Pairing Grease and Charge on a Helical Surface: Single and Combined Swaps in a Two-Helix Minibinder

The target was the DUF4351 domain-containing protein from *Thiohalocapsa marina*, and the binder was a 66-residue minibinder. The site is helical and chemically mixed: leucine, isoleucine and methionine side chains form oily patches, while arginines and glutamates crowd around them. A binder must cover the grease without stranding a charge, and must fit side chains of suitable size against the glycines that interrupt the surface. Every structure here is a model, and every statement about binding is a prediction drawn from a score of the modelled interface, not a measurement.

Target sequence: MICLPAGLEVDFRQQLYAYEEQQRMPYVTTVEQAGVEKGLQQGLQQGLQQGLQQGLQQGLQRGEATILQRLLSMKFGAEAAEQYRTRIEAAEPEQLERWSERILNAETPEMIFH

Starting binder sequence: SVFRRLALKYYRSDVHMDALRAMEARARRSGDPEALAVVERLIREEREEIDETDRELREILREARQ

In the starting model, the binder's helix 1 ran along the target with F3 on I67, L71, S100 and L104, A7 on G63 and E64, and Y10 on T66, I67 and R70. From helix 2, L57 and L61 covered L71 and M74, D54 paired with R70, and R41 paired with E20. This design was the first baseline; a mutant replaced it only when predicted to be better.

1. The first mutant carried a single swap in helix 2 of the binder, D54S. It was less likely to bind, by the model, and the baseline stood. D54 had packed on the target's R70 and M74 and formed a salt bridge with R70. No reliable placement was predicted for the mutant, so its new contacts cannot be read. Serine has no charge to offer R70, which probably explains the loss.

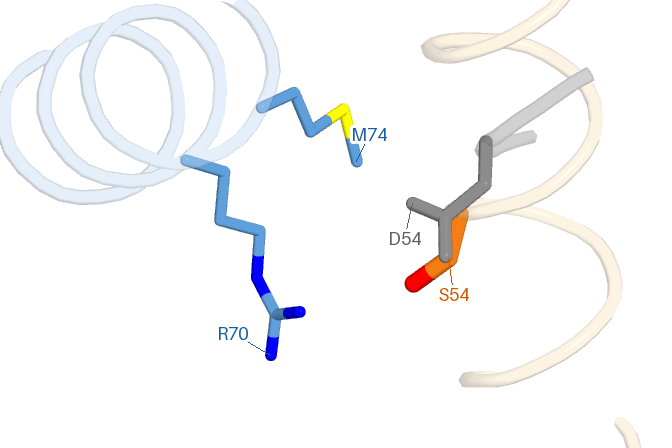
Close-up of D54S, with the old side chain in gray, the new one in orange and target residues R70 and M74 in blue. Here and below, any dashes link polar atoms that lie close in one sampled model; the text counts only contacts that most of the models share.

2. Next came I60R, also in helix 2. The modelled interface deteriorated, and the swap was dropped. I60 had only grazed the target's L104, and the mutant gave no dependable pose. A likely reason is that arginine brought a charge to an oily neighbor that could not pair with it.

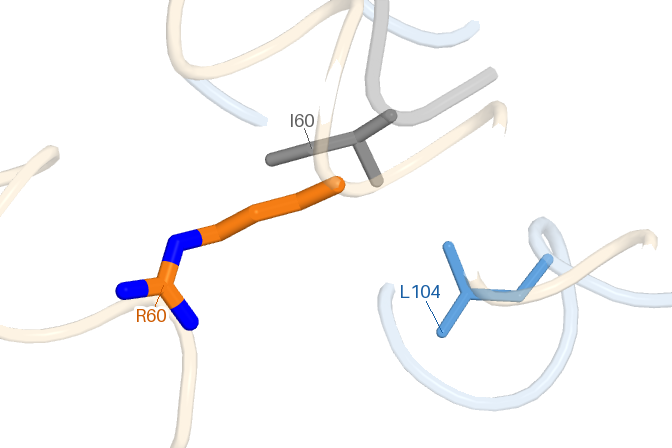
Close-up of I60R beside target residue L104.

3. Three swaps were combined here: A22G in helix 1, with D54S and L61E in helix 2. By the model, this mutant was far less likely to bind, and the baseline was kept. A22 had no steady contact, D54 held R70, and L61 packed on L71, M74 and K75. The pose was again unreliable. Glutamate's charge probably suited L71 and M74 poorly, but the three swaps were not separated.

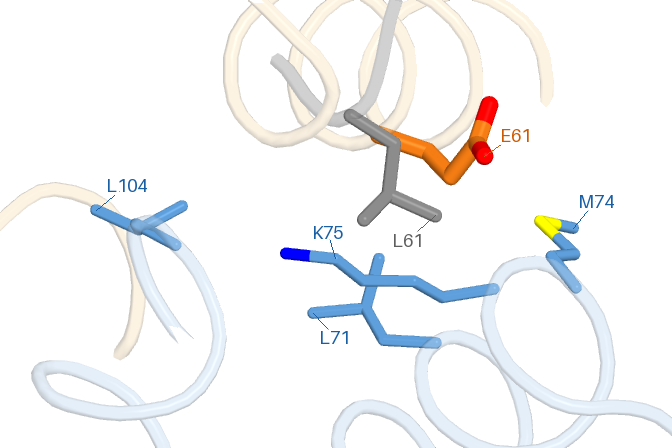
Close-up of L61E with target residues L71, M74, K75 and L104.

4. R26E reversed a charge near the end of helix 1. The modelled interface was about as good as before, so the baseline did not change. Neither R26 nor E26 had a steady target contact, which fits the flat result. The pose shifted, and D54 lost its packing on R70.

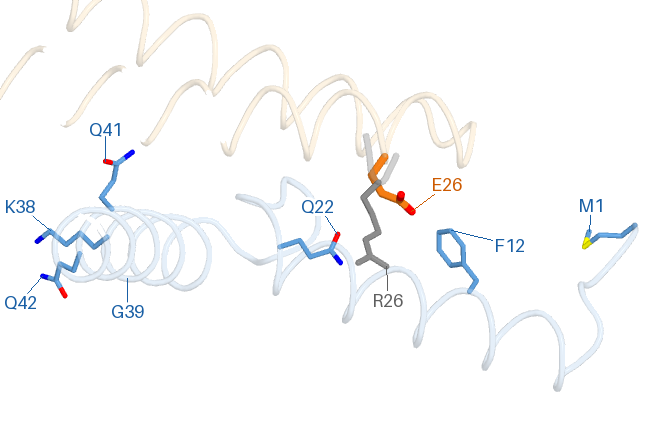
Close-up of R26E with target residues M1, F12, Q22, K38, G39, Q41 and Q42.

5. V39I enlarged an oily side chain in helix 2. The model rated the mutant level with the baseline, which remained in place. V39 had no steady contact, whereas I39 packed on the target's L40. The pose also shifted, and D54 no longer packed on R70. The new oily contact may simply have offset that loss.

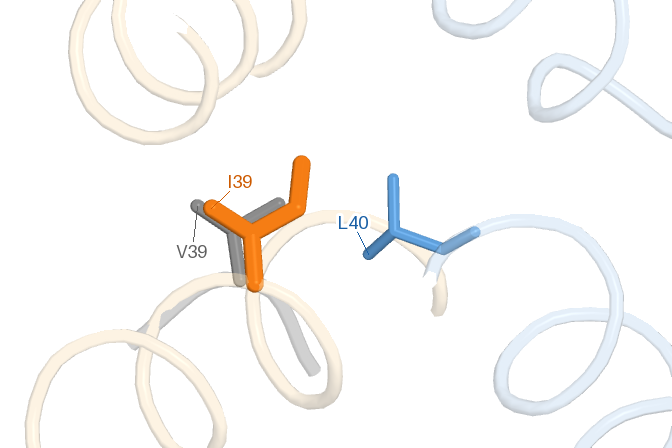
Close-up of V39I with target residue L40, the old binder laid onto the new pose.

6. This mutant joined three helix 2 swaps, D54Y, L57M and I60L. Its predicted binding was essentially unchanged, and it was not carried forward. Y54 packed on R70 and hydrogen-bonded to it, replacing the salt bridge. M57 kept I67, L71 and M74 and added R70, while L60 still only brushed L104. Elsewhere, L8 gained L60, but Y10 lost I67 and R70. Tyrosine probably compensated in part for the missing charge by staying polar and adding an aromatic ring.

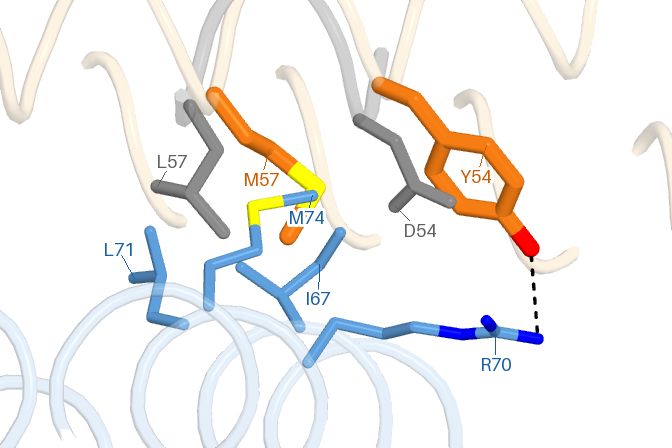
Close-up of L57M and D54Y with target residues I67, R70, L71 and M74.

7. L42Y placed an aromatic residue in helix 2, near the target's E20. The modelled interface neither improved nor deteriorated noticeably, and the baseline stayed. L42 had packed on E20; Y42 made no steady contact. That contact was probably worth little, since leucine cannot answer glutamate's charge.

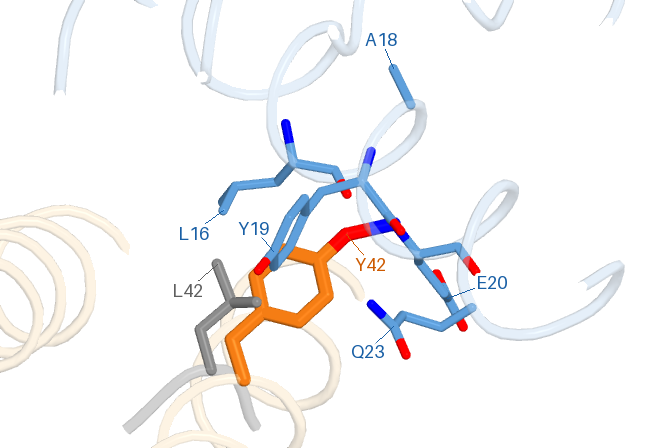
Close-up of L42Y with target residues L16, A18, Y19, E20 and Q23.

8. Larger side chains entered at three positions: A19L in helix 1, and V38F and A64Y in helix 2. The mutant was less likely to bind, by the model, and was set aside. A19 had packed on L44 and A64 on L104, while V38 lay just within reach of Y17. With no trustworthy pose, the new contacts are unknown. Added bulk may have disturbed the fit, though no single swap can be blamed.

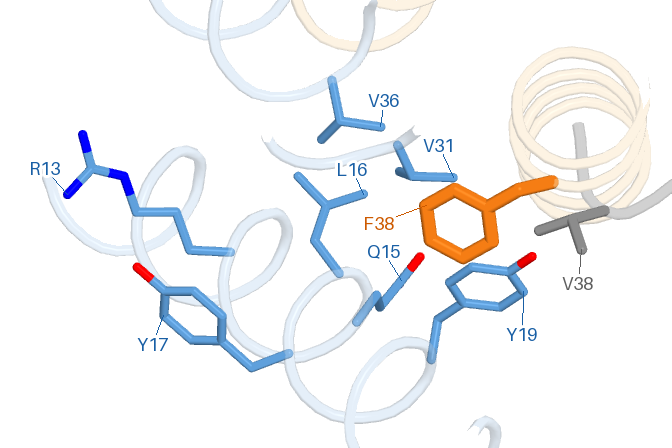
Close-up of V38F with target residues R13, Q15, L16, Y17, Y19, V31 and V36.

9. Three aromatic swaps followed: A22Y in helix 1, and A35W and I50W in helix 2. The modelled interface deteriorated, leaving the baseline as it was. A22 and A35 had no steady target contacts, and I50 only grazed R70. The prediction settled on no clear pose. The old contacts do not explain the result, although three large rings may have been too bulky together.

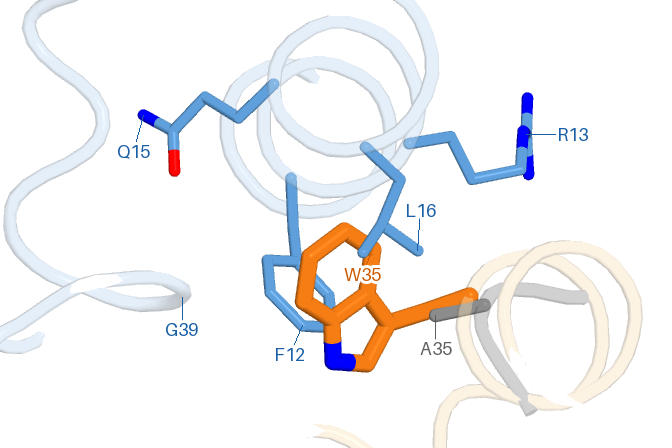
Close-up of A35W with target residues F12, R13, Q15, L16 and G39, the variant laid onto the earlier design's pose.

10. This mutant combined R26P in helix 1 with E34A and L61K in helix 2. The model made it far less likely to bind, and nothing was carried forward. R26 and E34 had lacked steady contacts, but L61 covered L71, M74 and K75. No firm pose emerged. Lysine would put a positive charge near K75 and among oily side chains, a plausible cost, but proline can also break a helix, so the cause stays open.

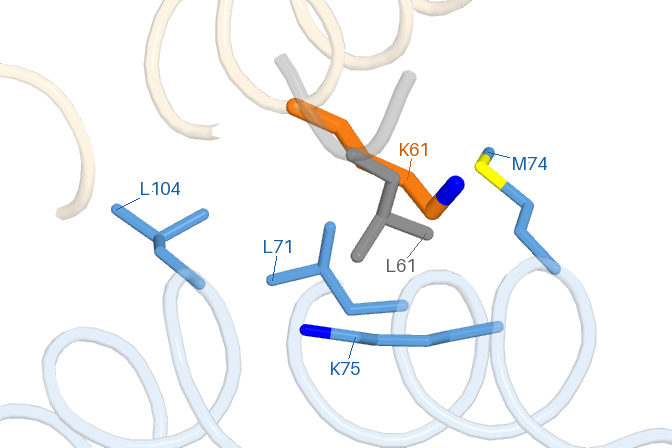
Close-up of L61K with target residues L71, M74, K75 and L104.

11. Y10M and D14L in helix 1 were joined by A37R in helix 2. The mutant was more likely to bind, by the model, and became the new baseline. M10 kept the tyrosine's contacts with T66, I67 and R70. D14 had barely met T66; L14 lightly touched both T66 and R62. R37 came just within reach of Q33, and L8 gained packing on L60. More oily surface along helix 1 may have helped, but the three swaps share the credit.

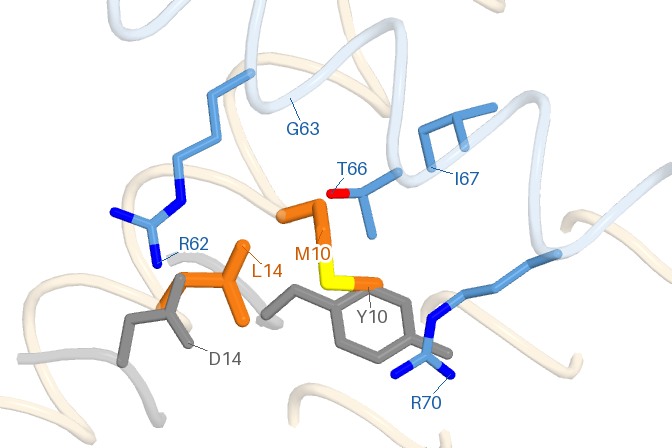
Close-up of Y10M and D14L with target residues R62, G63, T66, I67 and R70.

12. The new baseline received F3L and R4E in helix 1 and L42Y in helix 2. Predicted binding fell sharply, and the swaps were rejected. F3 had packed on L71, S100, E101 and L104, but L3 only skimmed I67 and S100. R4 had packed on L60, a contact E4 lost. Position 42 had no steady contact before or after. The pose shifted, with M23 gaining F12 and V38 losing L40. Leucine's smaller surface and the reversed charge at position 4 are both possible causes.

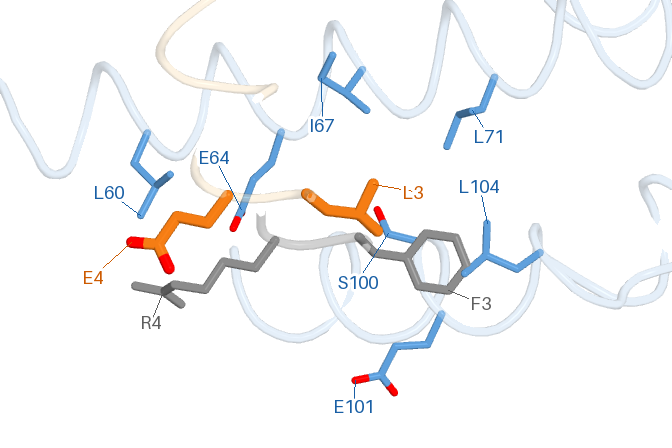
Close-up of F3L and R4E with target residues L60, E64, I67, L71, S100, E101 and L104.

13. R4F tested position 4 alone. The modelled interface deteriorated severely, so R4 was retained. R4 had packed on the target's L60, and no usable pose was predicted for F4. Phenylalanine could in principle pack on a leucine, so that contact alone does not explain the drop; the loss of arginine's positive charge may.

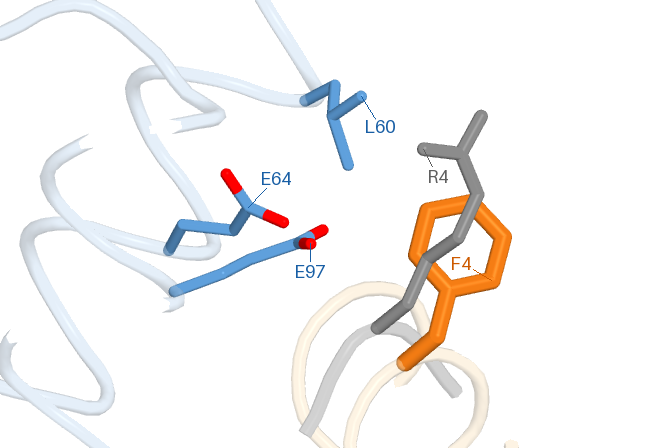
Close-up of R4F with target residues L60, E64 and E97, the variant laid onto the earlier design's pose.

14. A7T and R26Y in helix 1 were paired with A64F in helix 2. This mutant was much less likely to bind, by the model, and the baseline held. A7 had packed on G63 and E64; T7 merely grazed F12, I67 and L71 in a different pose. Y26 gained L44 and G47, and F64 kept A64's contact with L104. The extra bulk at position 7 may have upset the close fit there, but the swaps were not tested apart.

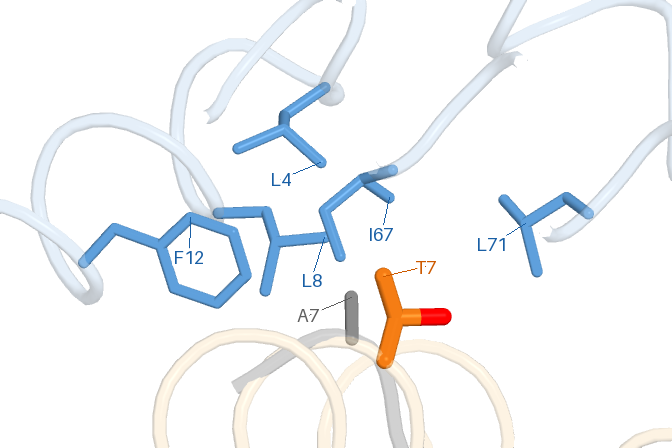
Close-up of A7T with target residues L4, L8, F12, I67 and L71, the old binder laid onto the new pose.

15. A7M and V15I in helix 1 were combined with D54Y in helix 2. The model predicted a far poorer interface, and the baseline was unchanged. A7 had met G63 and E64, V15 had packed on L48, and D54 had paired with R70. None of the replacements could be placed with confidence. Methionine's size at position 7 is one possible cause, and the lost charge at 54 another.

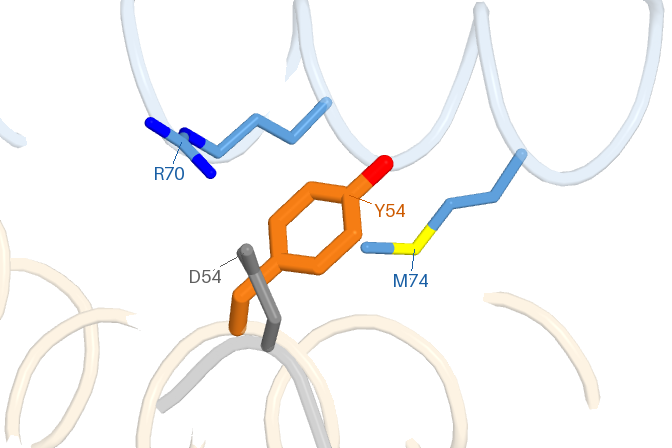
Close-up of D54Y with target residues R70 and M74, the variant laid onto the earlier design's pose.

16. V15Q exchanged an oily side chain in helix 1 for a polar one. The modelled interface improved, and this mutant became the baseline. Q15 lost V15's packing on L48 and gained no steady contact of its own. As the pose shifted, L20 packed on Y19, M23 on L16 and R26 on F12, while the D18 salt bridge with R62 and V38's packing on L40 were lost. The gain probably came from these oily and aromatic contacts elsewhere, not from glutamine itself.

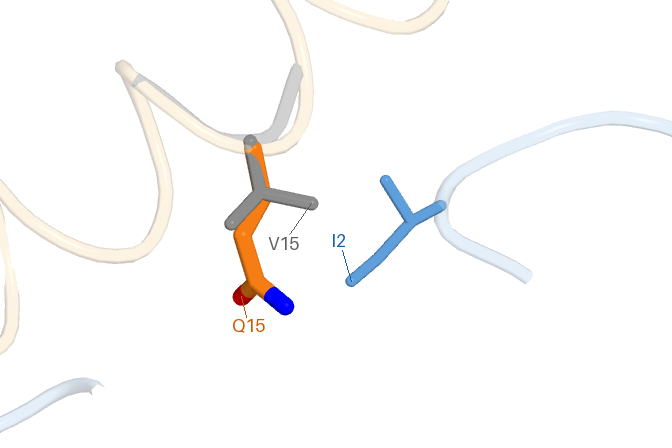
Close-up of V15Q with target residue I2, the old binder laid onto the new pose.

17. Y11G removed a large aromatic side chain from helix 1. The mutant was more likely to bind, by the model, and it replaced the baseline. Y11 had packed on the target's G59; G11 only brushed G59 and G63. Its neighbors gained: M10 packed on G63, L14 packed on R62, and the side chain of Q15 hydrogen-bonded to the backbone of G55. Removing the bulk probably made room for them.

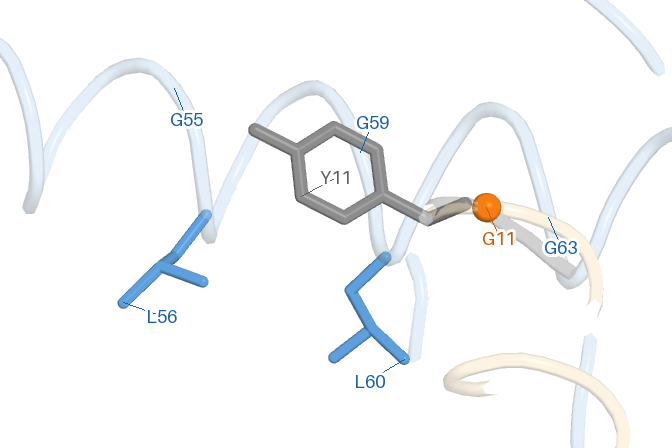
Close-up of Y11G with target residues G55, L56, G59, L60 and G63.

18. F3L, H16R and S30A all fell in helix 1. Predicted binding stayed about level, and the baseline was retained. L3 kept S100 but lost F3's packing on L71, E101 and L104. H16 had packed on Y19 and Q23, whereas R16 barely reached L48. Position 30 made no steady contact either way. The lost contacts do not explain why the result held steady.

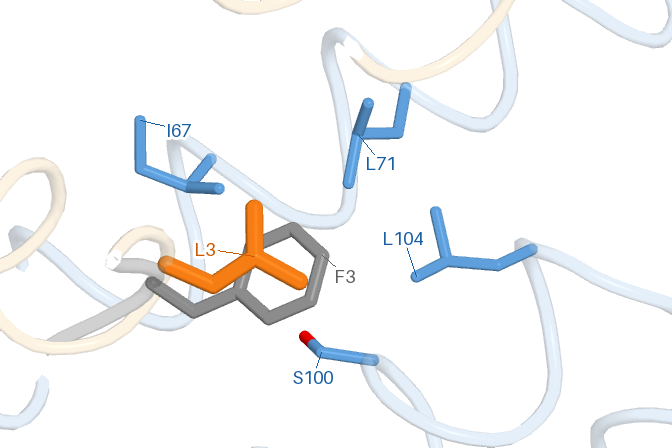
Close-up of F3L with target residues I67, L71, S100 and L104, the old binder laid onto the new pose.

The best design was therefore the Y11G mutant, which also carried Y10M, D14L, V15Q and A37R. By the model, it was far more likely to bind than the starting design, and its interface was predicted with confidence.

Final binder sequence: SVFRRLALKMGRSLQHMDALRAMEARARRSGDPEALRVVERLIREEREEIDETDRELREILREARQ

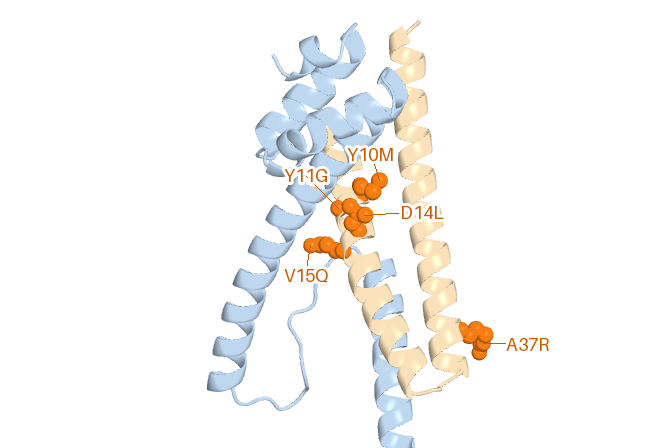
The whole final complex, with the target in pale blue, the binder in pale orange and the side chains that differ from the start shown as orange spheres.

What this target wants, by these predictions, is an oily core with charges paired around it. In the final model, the binder's L57 and L61 covered L71 and M74, M10 reached I67 and G63, and L8 packed on L60. Oily side chains are favored here. Both charged swaps at position 61 accompanied large losses, though always with other swaps. F3 made broad contacts, but leucine's effect there depended on its companions.

Charge matters around that core. R4 formed a salt bridge with E97 in the final model, and the predictions favor keeping it: phenylalanine alone was costly, and glutamate did badly in a combination. D54 suits R70. Serine alone weakened the prediction, while tyrosine held level in one combination and fared badly in another. R41 with E20, D18 with R62 and E34 with R13 were further pairs, though R41 and D18 were never swapped and E34 was swapped only in a combination.

Size matters beside the glycines. Glycine at position 11 was favored over tyrosine, and glutamine at 15 over valine. Small A7 is the cautious choice, since both larger replacements appeared in much poorer mutants, though never alone. The predictions advise against a charge at position 60, where arginine alone did harm, and against adding several bulky aromatics at once.